# Editing a nanobody against a Chloroflexota virulence factor domain-containing protein

Target sequence: MTINIRIMYWKEIPLQVEGVEGSNRNSFTLDSRFQEAADAIAMFDGSYGSDAYLDGFQWKEHGTFEGDLDTVVNLKLKEINERMPENFVSILRDLIKKNKRNPSPGSIDYLWNENG

Starting nanobody, numbered sequentially along the chain: QVQLVETGGGLVQAGGSLRLSCAASGNNISDFIFGWFRQAPGKQRELVAAIAFPKFTKYADSVKGRFTISRDNTKGSVYLQMNSLKPEDTAVYYCAAKEASRRISSGHYWGRGTQVTVSS

Folding the sequences together gives this model.
Amino acid sequence: MTINIRIMYWKEIPLQVEGVEGSNRNSFTLDSRFQEAADAIAMFDGSYGSDAYLDGFQWKEHGTFEGDLDTVVNLKLKEINERMPENFVSILRDLIKKNKRNPSPGSIDYLWNENG
Amino acid sequence: QVQLVETGGGLVQAGGSLRLSCAASGNNISDFIFGWFRQAPGKQRELVAAIAFPKFTKYADSVKGRFTISRDNTKGSVYLQMNSLKPEDTAVYYCAAKEASRRISSGHYWGRGTQVTVSS
């Protein structure tokens, strides 16, 4: 069965993985450290507590995968949770300080997505 | 197009509770991110709580542990349960929605607001 995966981001930080198979959907939130990261970066970049915080949420299509809906979603969830470096917030802060940040969904996926 | 209508505001004594409701009508409500904002006289509007999906919520530090945001996509409703209210929570509360399209960010949709007054 073909499963479409999309990821909810806050700016470049992934937050939730959703799989879609026809009318069936299943979604799971990533580990709490991802929401904590979004909060930390929002405080650092000045968007905390403002309209800009809400503007940062965006779905991005990730790809299609073969398999069972629940299995595909849970494997992607596990991949992101385990492979995102524990220090990725520090990496982001450094990019911001160097004026090299790209706040778009997917821009830091290279930190966890080895196939790219 | 999304329309947002807030209800549940009112006058309450400090330590009391209120439940705000936001009725969201429009297409594809499940793809929207919702938030509650508040604005007291003479102050900037601030985010109180946001919900992207049932288990992904964010709260202002000043309301953590006291307020709970939730959503019911079947009813098209967003709620803010407000407990242990303080006079500092007095404000007009606004429901806001953003369509989380993958590549297009549009502006927010806003309700008209509902007044919450917490007396000492």

All structures and binding effects described here are computer predictions, not laboratory measurements.

## S105H

Problem: The starting nanobody is the reference, the design each variant is built from and compared with. Its S105, in CDR3, has no lasting target contact. What does S105H do?

Solution: Predicted binding is essentially unchanged, so the reference stays. Histidine finds no stable partner either.

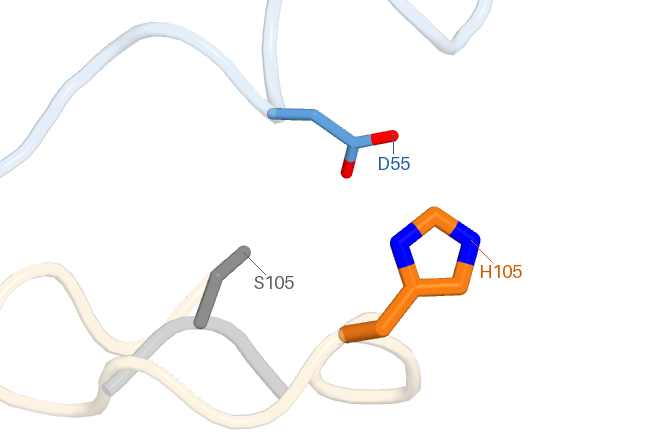
S105H near target D55, with the old binder laid onto the new pose, the old side chain gray, the new one orange and target residues blue. In every panel, a dashed line is a polar contact in that particular model; a bond that most other predictions lack is treated as absent in the text.

## I33F, A52H, F53Y, K98L

Problem: Binder I33 (CDR1) rests against target M8, L54 and F57. In CDR2, A52 meets target F57 and F53 grazes target M8 and Q16. K98 (CDR3) contacts target L54 and D55 and hydrogen-bonds to F57's backbone. How do these four edits fare?

Solution: They are predicted to weaken binding greatly, and no reliable pose emerges. Crowding around target F57 or losing lysine's hydrogen bond could be responsible.

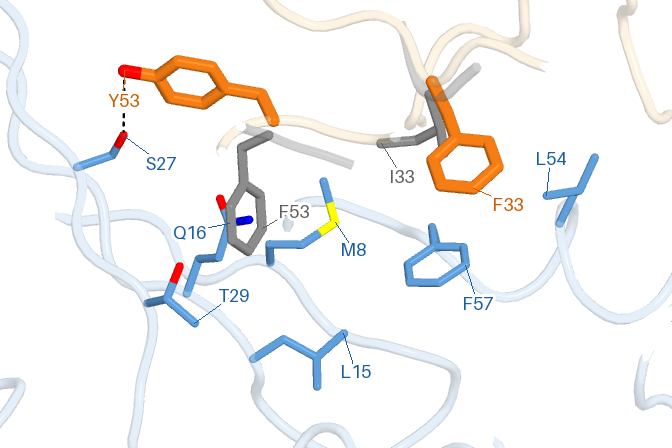
I33F and F53Y with target residues including M8, Q16, L54 and F57.

## I33L, K55Y, T57S, S101G

Problem: Binder I33 covers target M8, L54 and F57, and T57 (CDR2) has a backbone hydrogen bond to target Q35. K55 (CDR2) brushes target T29, and S101 (CDR3) target Q58 and W59. What follows from replacing all four?

Solution: The variant is a poorer predicted binder. Its placement is uncertain, so contacts cannot identify the cause.

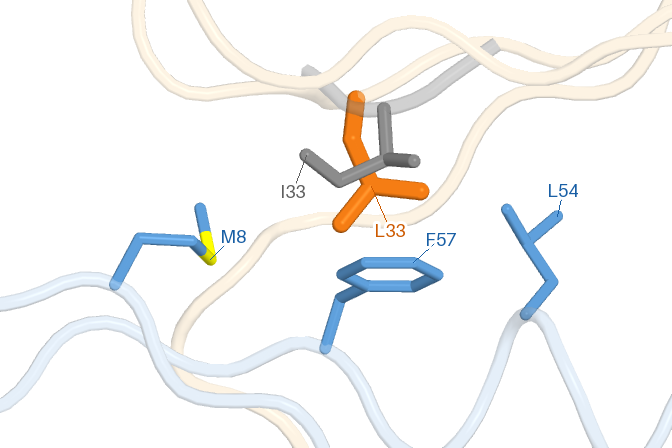
I33L beside target M8, L54 and F57.

## K55A, R102K, S105F, H108P

Problem: Binder K55 skims target T29. In CDR3, R102 lies against target E61, S105 has no partner, and H108 contacts target L54 and hydrogen-bonds to D55. What do these edits change?

Solution: Predicted binding holds level, and the edits are not kept. A55 has no lasting contact, K102 makes a backbone hydrogen bond to target Q58, F105 grazes target D55, and P108 retains only target L54. Binder K98 loses its bond to target F57. Gains and losses may cancel.

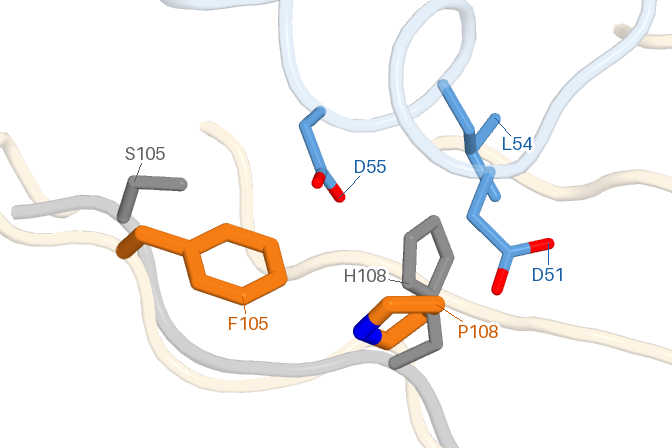
H108P and S105F near target D51, L54 and D55.

## S101N

Problem: Binder S101 lightly touches target Q58 and W59. Does a longer polar side chain matter?

Solution: The variant is predicted to bind about as tightly, and is set aside. N101 has no persistent contact, and binder D61 loses its hydrogen bond to target Y48 at no evident cost.

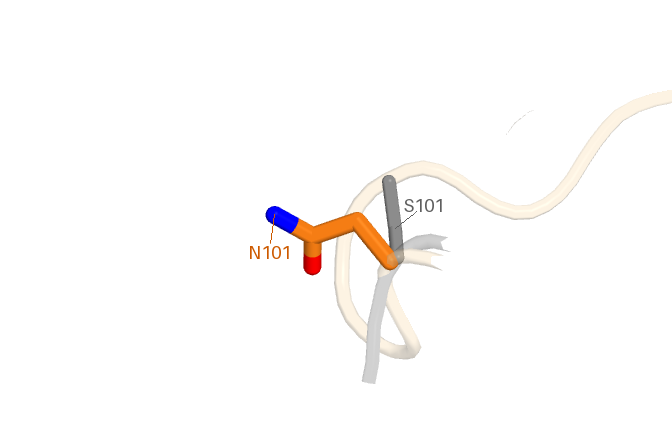
S101N, with no target residue close enough to draw.

## I33M, S101P, R102Y, I104L

Problem: Binder I33 sits against target M8, L54 and F57. In CDR3, R102 contacts target E61, while S101 and I104 skim target Q58. How does this combination compare?

Solution: It is predicted to bind more weakly, without a dependable pose. Proline may constrain the loop, but no edit is isolated.

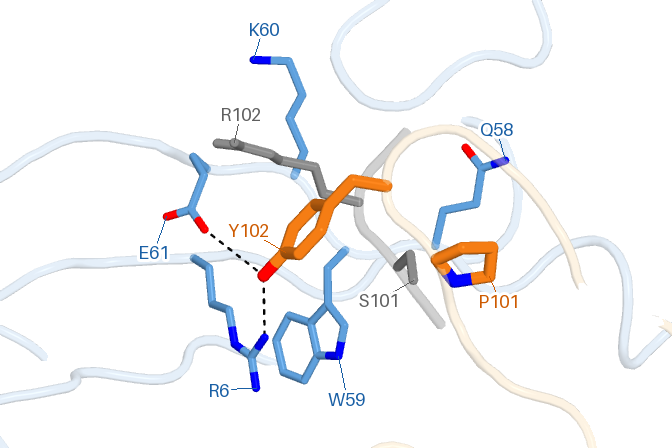
R102Y and S101P near target R6, Q58, W59, K60 and E61.

## K55H, A100Y, R102W, R103Q

Problem: Binder A100 (CDR3) nestles against target W59, their backbones hydrogen-bonded. R102 meets target E61, while K55 and R103 graze target T29 and Q58 respectively. What happens with these substitutions?

Solution: The variant is a much poorer predicted binder and cannot be placed reliably. Tyrosine may be too bulky for the close backbone pairing, though the other edits could contribute.

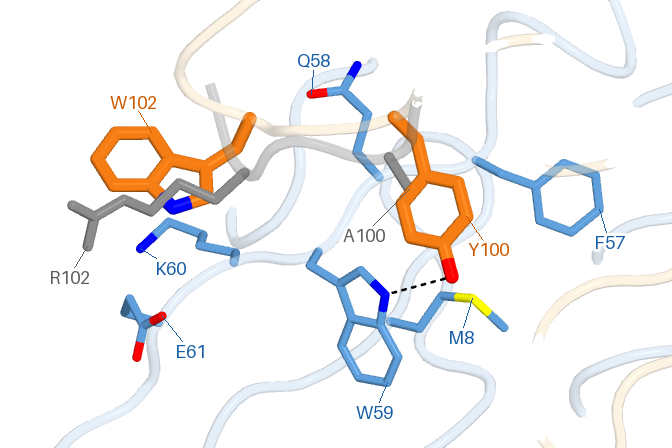
A100Y and R102W with target residues including F57, W59 and E61.

## R103L

Problem: Binder R103 makes only glancing contact with target Q58. What does exchanging its charge for leucine do?

Solution: Predicted binding hardly moves, and the reference stands. L103 makes a backbone hydrogen bond to target Q58, and the charge appears dispensable.

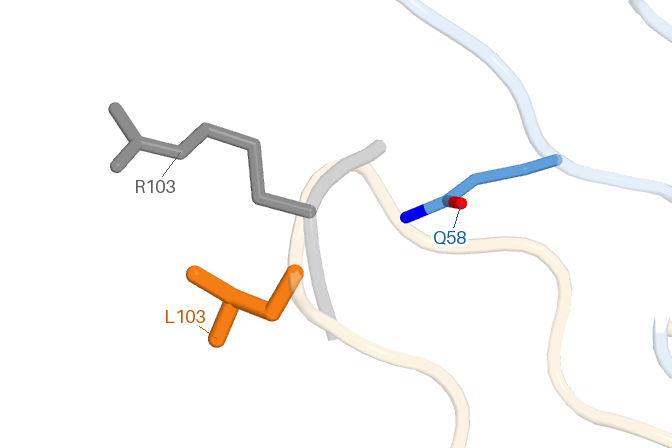
R103L beside target Q58.

## D31P, F53L, F56Y, K98R

Problem: Binder D31 (CDR1) forms a salt bridge with target R6. F53 brushes target M8 and Q16, F56 (CDR2) lies against target L15, Q35 and F57, and K98 hydrogen-bonds to target F57's backbone. What do these edits do together?

Solution: They are predicted to weaken binding sharply, leaving the pose unresolved. Proline cannot form the salt bridge, which is one possible cause.

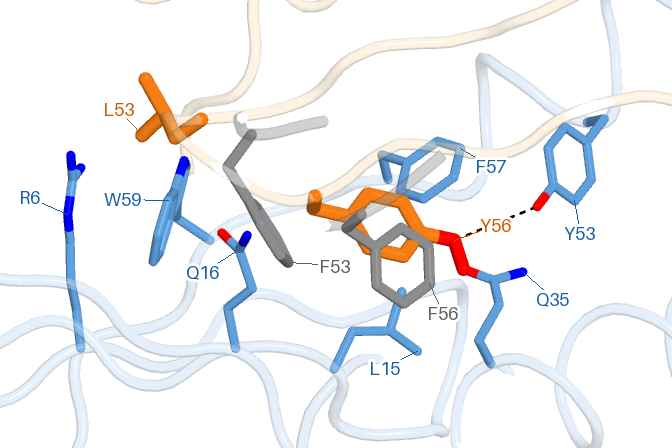
F56Y and F53L with target residues including L15, Q16, Q35 and F57.

## S105G

Problem: Binder S105 has no steady partner on the target. What does removing its side chain do?

Solution: S105G is predicted to strengthen binding greatly and becomes the reference. G105 makes a backbone hydrogen bond to target D55, binder K98 bonds to D55's backbone, and binder I104 settles against target K11 and G56. Hydrogen bonds from binder D61 to target Y48 and binder H108 to target D55 disappear. Glycine's small size and flexibility probably let CDR3 lie closer.

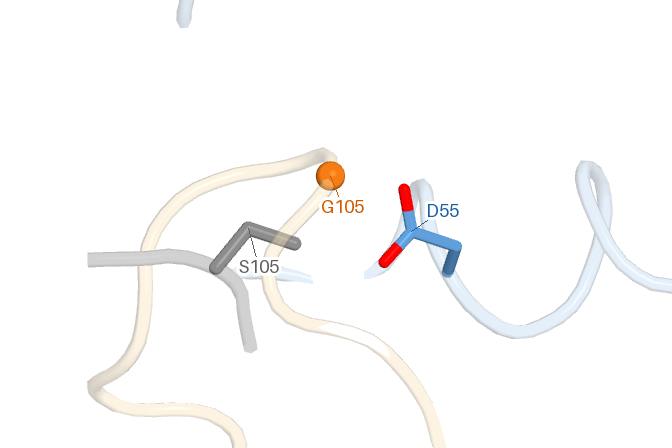
S105G near target D55, with the old binder laid onto the new pose.

## I104A

Problem: Binder I104 now leans on target K11 and G56. What is the effect of shortening it to alanine?

Solution: The variant is predicted to bind more weakly and is dropped. A104 merely grazes target D55 and Q58, and binder K98 loses its bond to D55's backbone. Isoleucine's nonpolar bulk likely helps seat the loop.

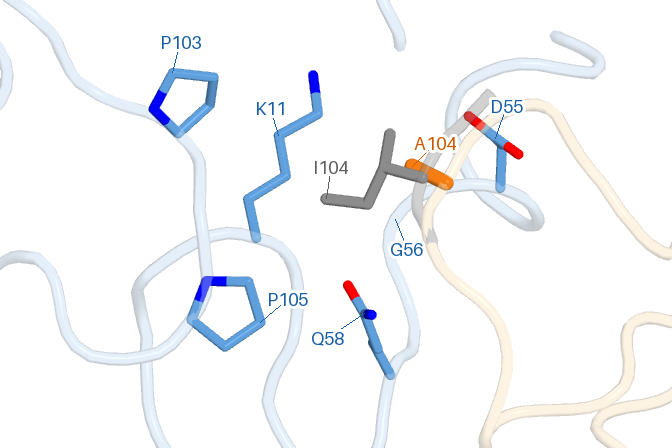
I104A with target residues including K11, D55, G56 and Q58.

## I33V, F56Y, K58H, S101N

Problem: Binder I33 contacts target L54 and F57, and F56 target L15, Q35 and F57. K58 (CDR2) forms a salt bridge with target D39, hydrogen-bonds to Y48 and lies against Y53. S101 has no lasting contact. How does this set fare?

Solution: It is a better predicted binder and becomes the reference. V33 keeps both contacts, and Y56 adds target Q16. H58 hydrogen-bonds to target D39 and Y53 while resting against Y48 and Y53, and N101 hydrogen-bonds to target R6. Histidine's polar ring may suit these acidic and aromatic neighbors, but credit belongs to the set.

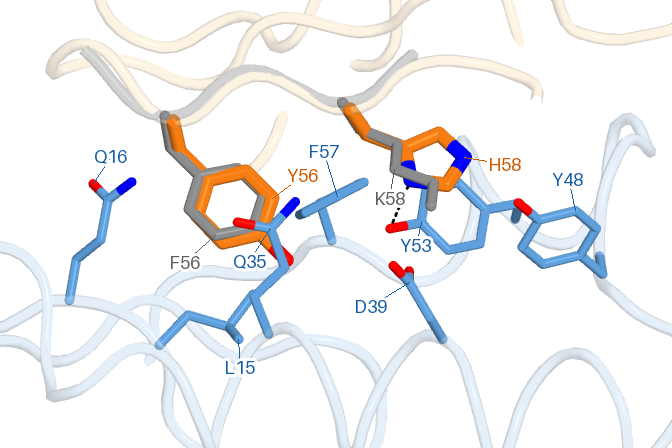
F56Y and K58H with target residues including Q16, D39, Y48 and Y53.

## F34L, Y56V, R102H, S106N

Problem: Binder Y56 fits against target L15, Q16, Q35 and F57. F34 (CDR1), R102 and S106 (both CDR3) skim target L54, Q58 and D55 respectively. What comes of these edits?

Solution: The variant is predicted to bind far more weakly, with no trustworthy pose. Valine probably cannot fill the ring's space, although the other edits may matter.

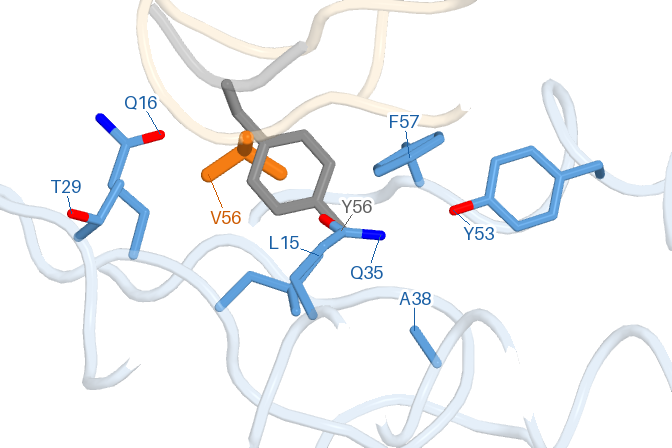
Y56V with target residues including L15, Q16, Q35 and F57.

## A100T

Problem: Binder A100 sits against target W59 and pairs with its backbone. How does threonine compare?

Solution: A100T is predicted to weaken binding and is not kept. T100 retains the pairing, adds a hydrogen bond to target W59 and touches target M8 and F57. Despite further new contacts elsewhere, binder K98 loses its bond to target F57, and binder I104 leaves target K11 and G56. The branched side chain may displace the loop.

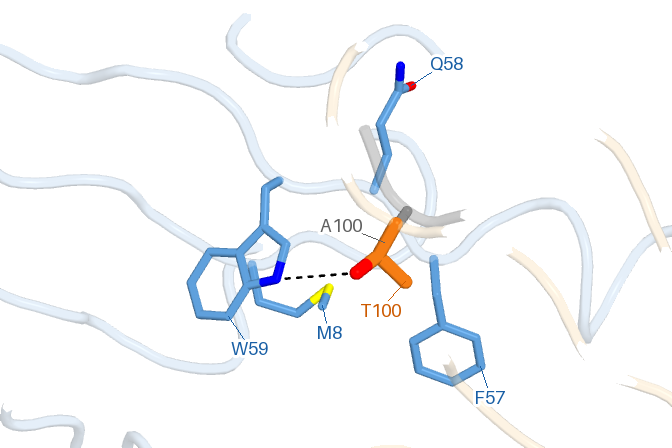
A100T beside target M8, F57, Q58 and W59.

## G35E, Y56T, R102H, I104F

Problem: Binder G35 (CDR1) grazes target L54, and R102 target Q58. Y56 contacts target L15, Q16, Q35 and F57. I104 meets target K11 and G56, with a backbone hydrogen bond to Q58. What do these replacements do?

Solution: The result is a far poorer predicted binder whose position is uncertain. Losing the ring at 56 or placing a charge near target L54 are plausible causes.

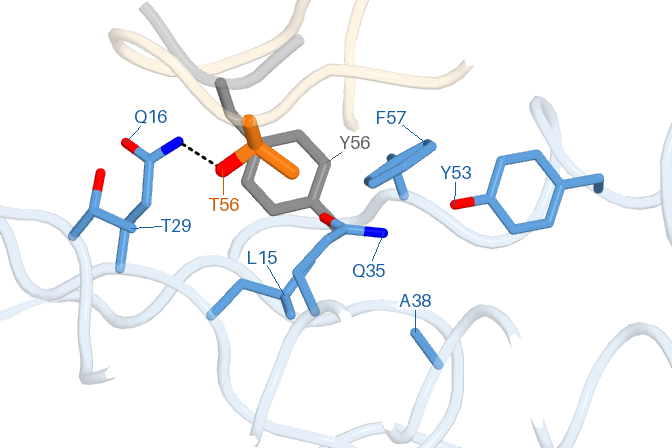
Y56T with target residues including L15, Q16, Q35 and F57.

## G35P, A52F, F53E, G105L

Problem: Binder G35 brushes target L54, A52 touches target F57, and F53 skims target Q16, E18 and W59. G105 has its backbone hydrogen bond to target D55. How does changing all four turn out?

Solution: The edits are predicted to weaken binding severely, and no convincing pose is found. Phenylalanine may crowd target F57 and glutamate may repel target E18, but their effects cannot be separated.

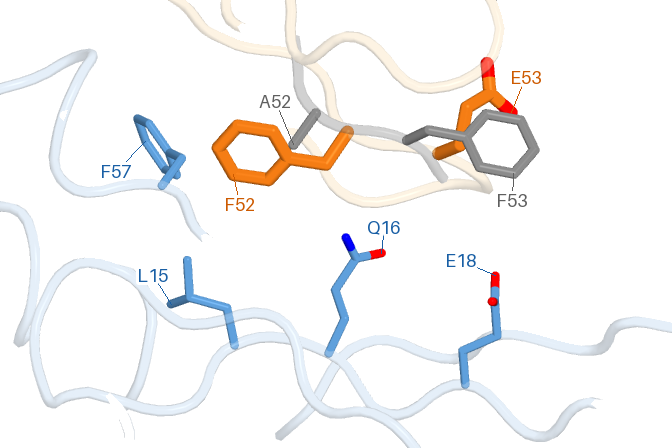
A52F and F53E near target L15, Q16, E18 and F57.

## G105L

Problem: Binder G105 hydrogen-bonds through its backbone to target D55. What does leucine do by itself?

Solution: This variant is predicted to bind much more weakly. L105 only grazes target D55. Binder K98 loses its bond to target D55, I104 leaves target K11, and framework F37 leaves target S50. New hydrogen bonds from binder F53 to target Q16 and H108 to target D55 do not compensate. A side chain here probably obstructs the close approach glycine allows.

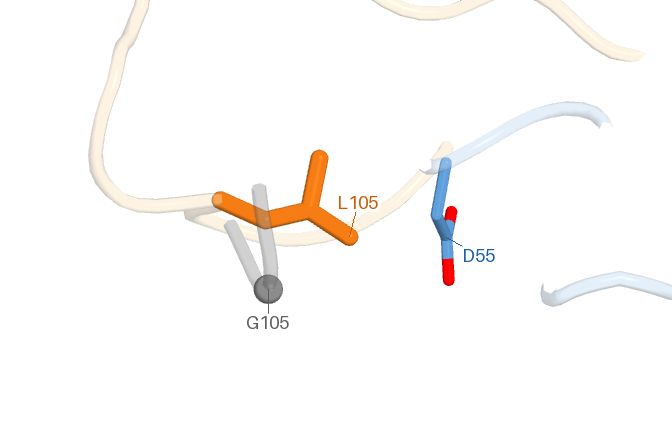
G105L near target D55, with the old binder laid onto the new pose.

## Y56F

Problem: Binder Y56 contacts target L15, Q16, Q35 and F57. What does removing its hydroxyl do?

Solution: Predicted binding stays about the same, and the reference keeps tyrosine. F56 loses only target Q16, suggesting that the hydroxyl contributed little to the earlier four-edit gain.

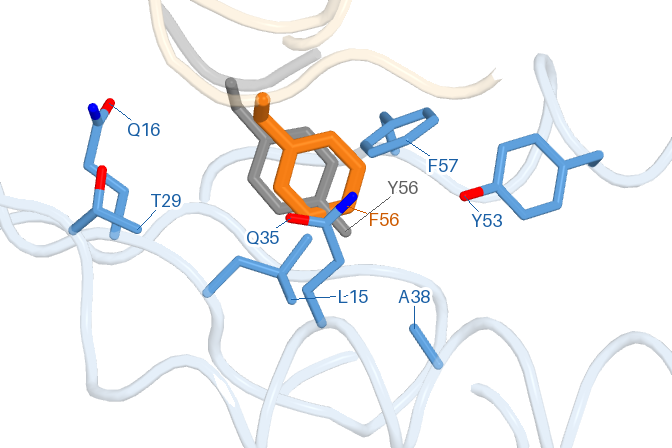
Y56F with target residues including L15, Q16, Q35 and F57.

## What the predictions favor

The best design carries I33V, F56Y, K58H, S101N and S105G. It is predicted to bind far more tightly than the start, with a confidently modelled interface.

Final sequence: QVQLVETGGGLVQAGGSLRLSCAASGNNISDFVFGWFRQAPGKQRELVAAIAFPKYTHYADSVKGRFTISRDNTKGSVYLQMNSLKPEDTAVYYCAAKEANRRIGSGHYWGRGTQVTVSS

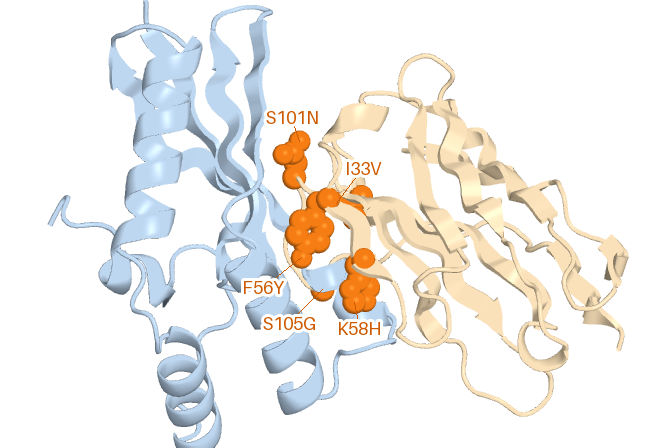
The whole final complex, with the target pale blue, the binder pale orange and side chains that differ from the start as orange spheres.

The predictions favor a CDR3 fitted closely along target D55 to W59. Single edits support glycine at binder 105, isoleucine's bulk at 104 and compact alanine at 100. Binder K98 hydrogen-bonds to the target backbone here, while 102 and 103 tolerate some change.

Around target F57, the favored design has modest nonpolar side chains at binder 33 and 52 and an aromatic ring, phenylalanine or tyrosine, at 56. Binder H58 meets target D39, Y48 and Y53, and N101 reaches target R6, although support for these two comes only from a combined variant. The salt bridges from binder D31 to target R6 and framework R45 to target D51 persist, as do the contacts of framework F37, L47 and W110 along target G49 to L54.

The predictions argue against replacing glycine at binder 105, enlarging 100 or trimming 104 to alanine. With less certainty, because other edits came along, they also disfavor bulk at 33 or 52 and loss of the ring at 56.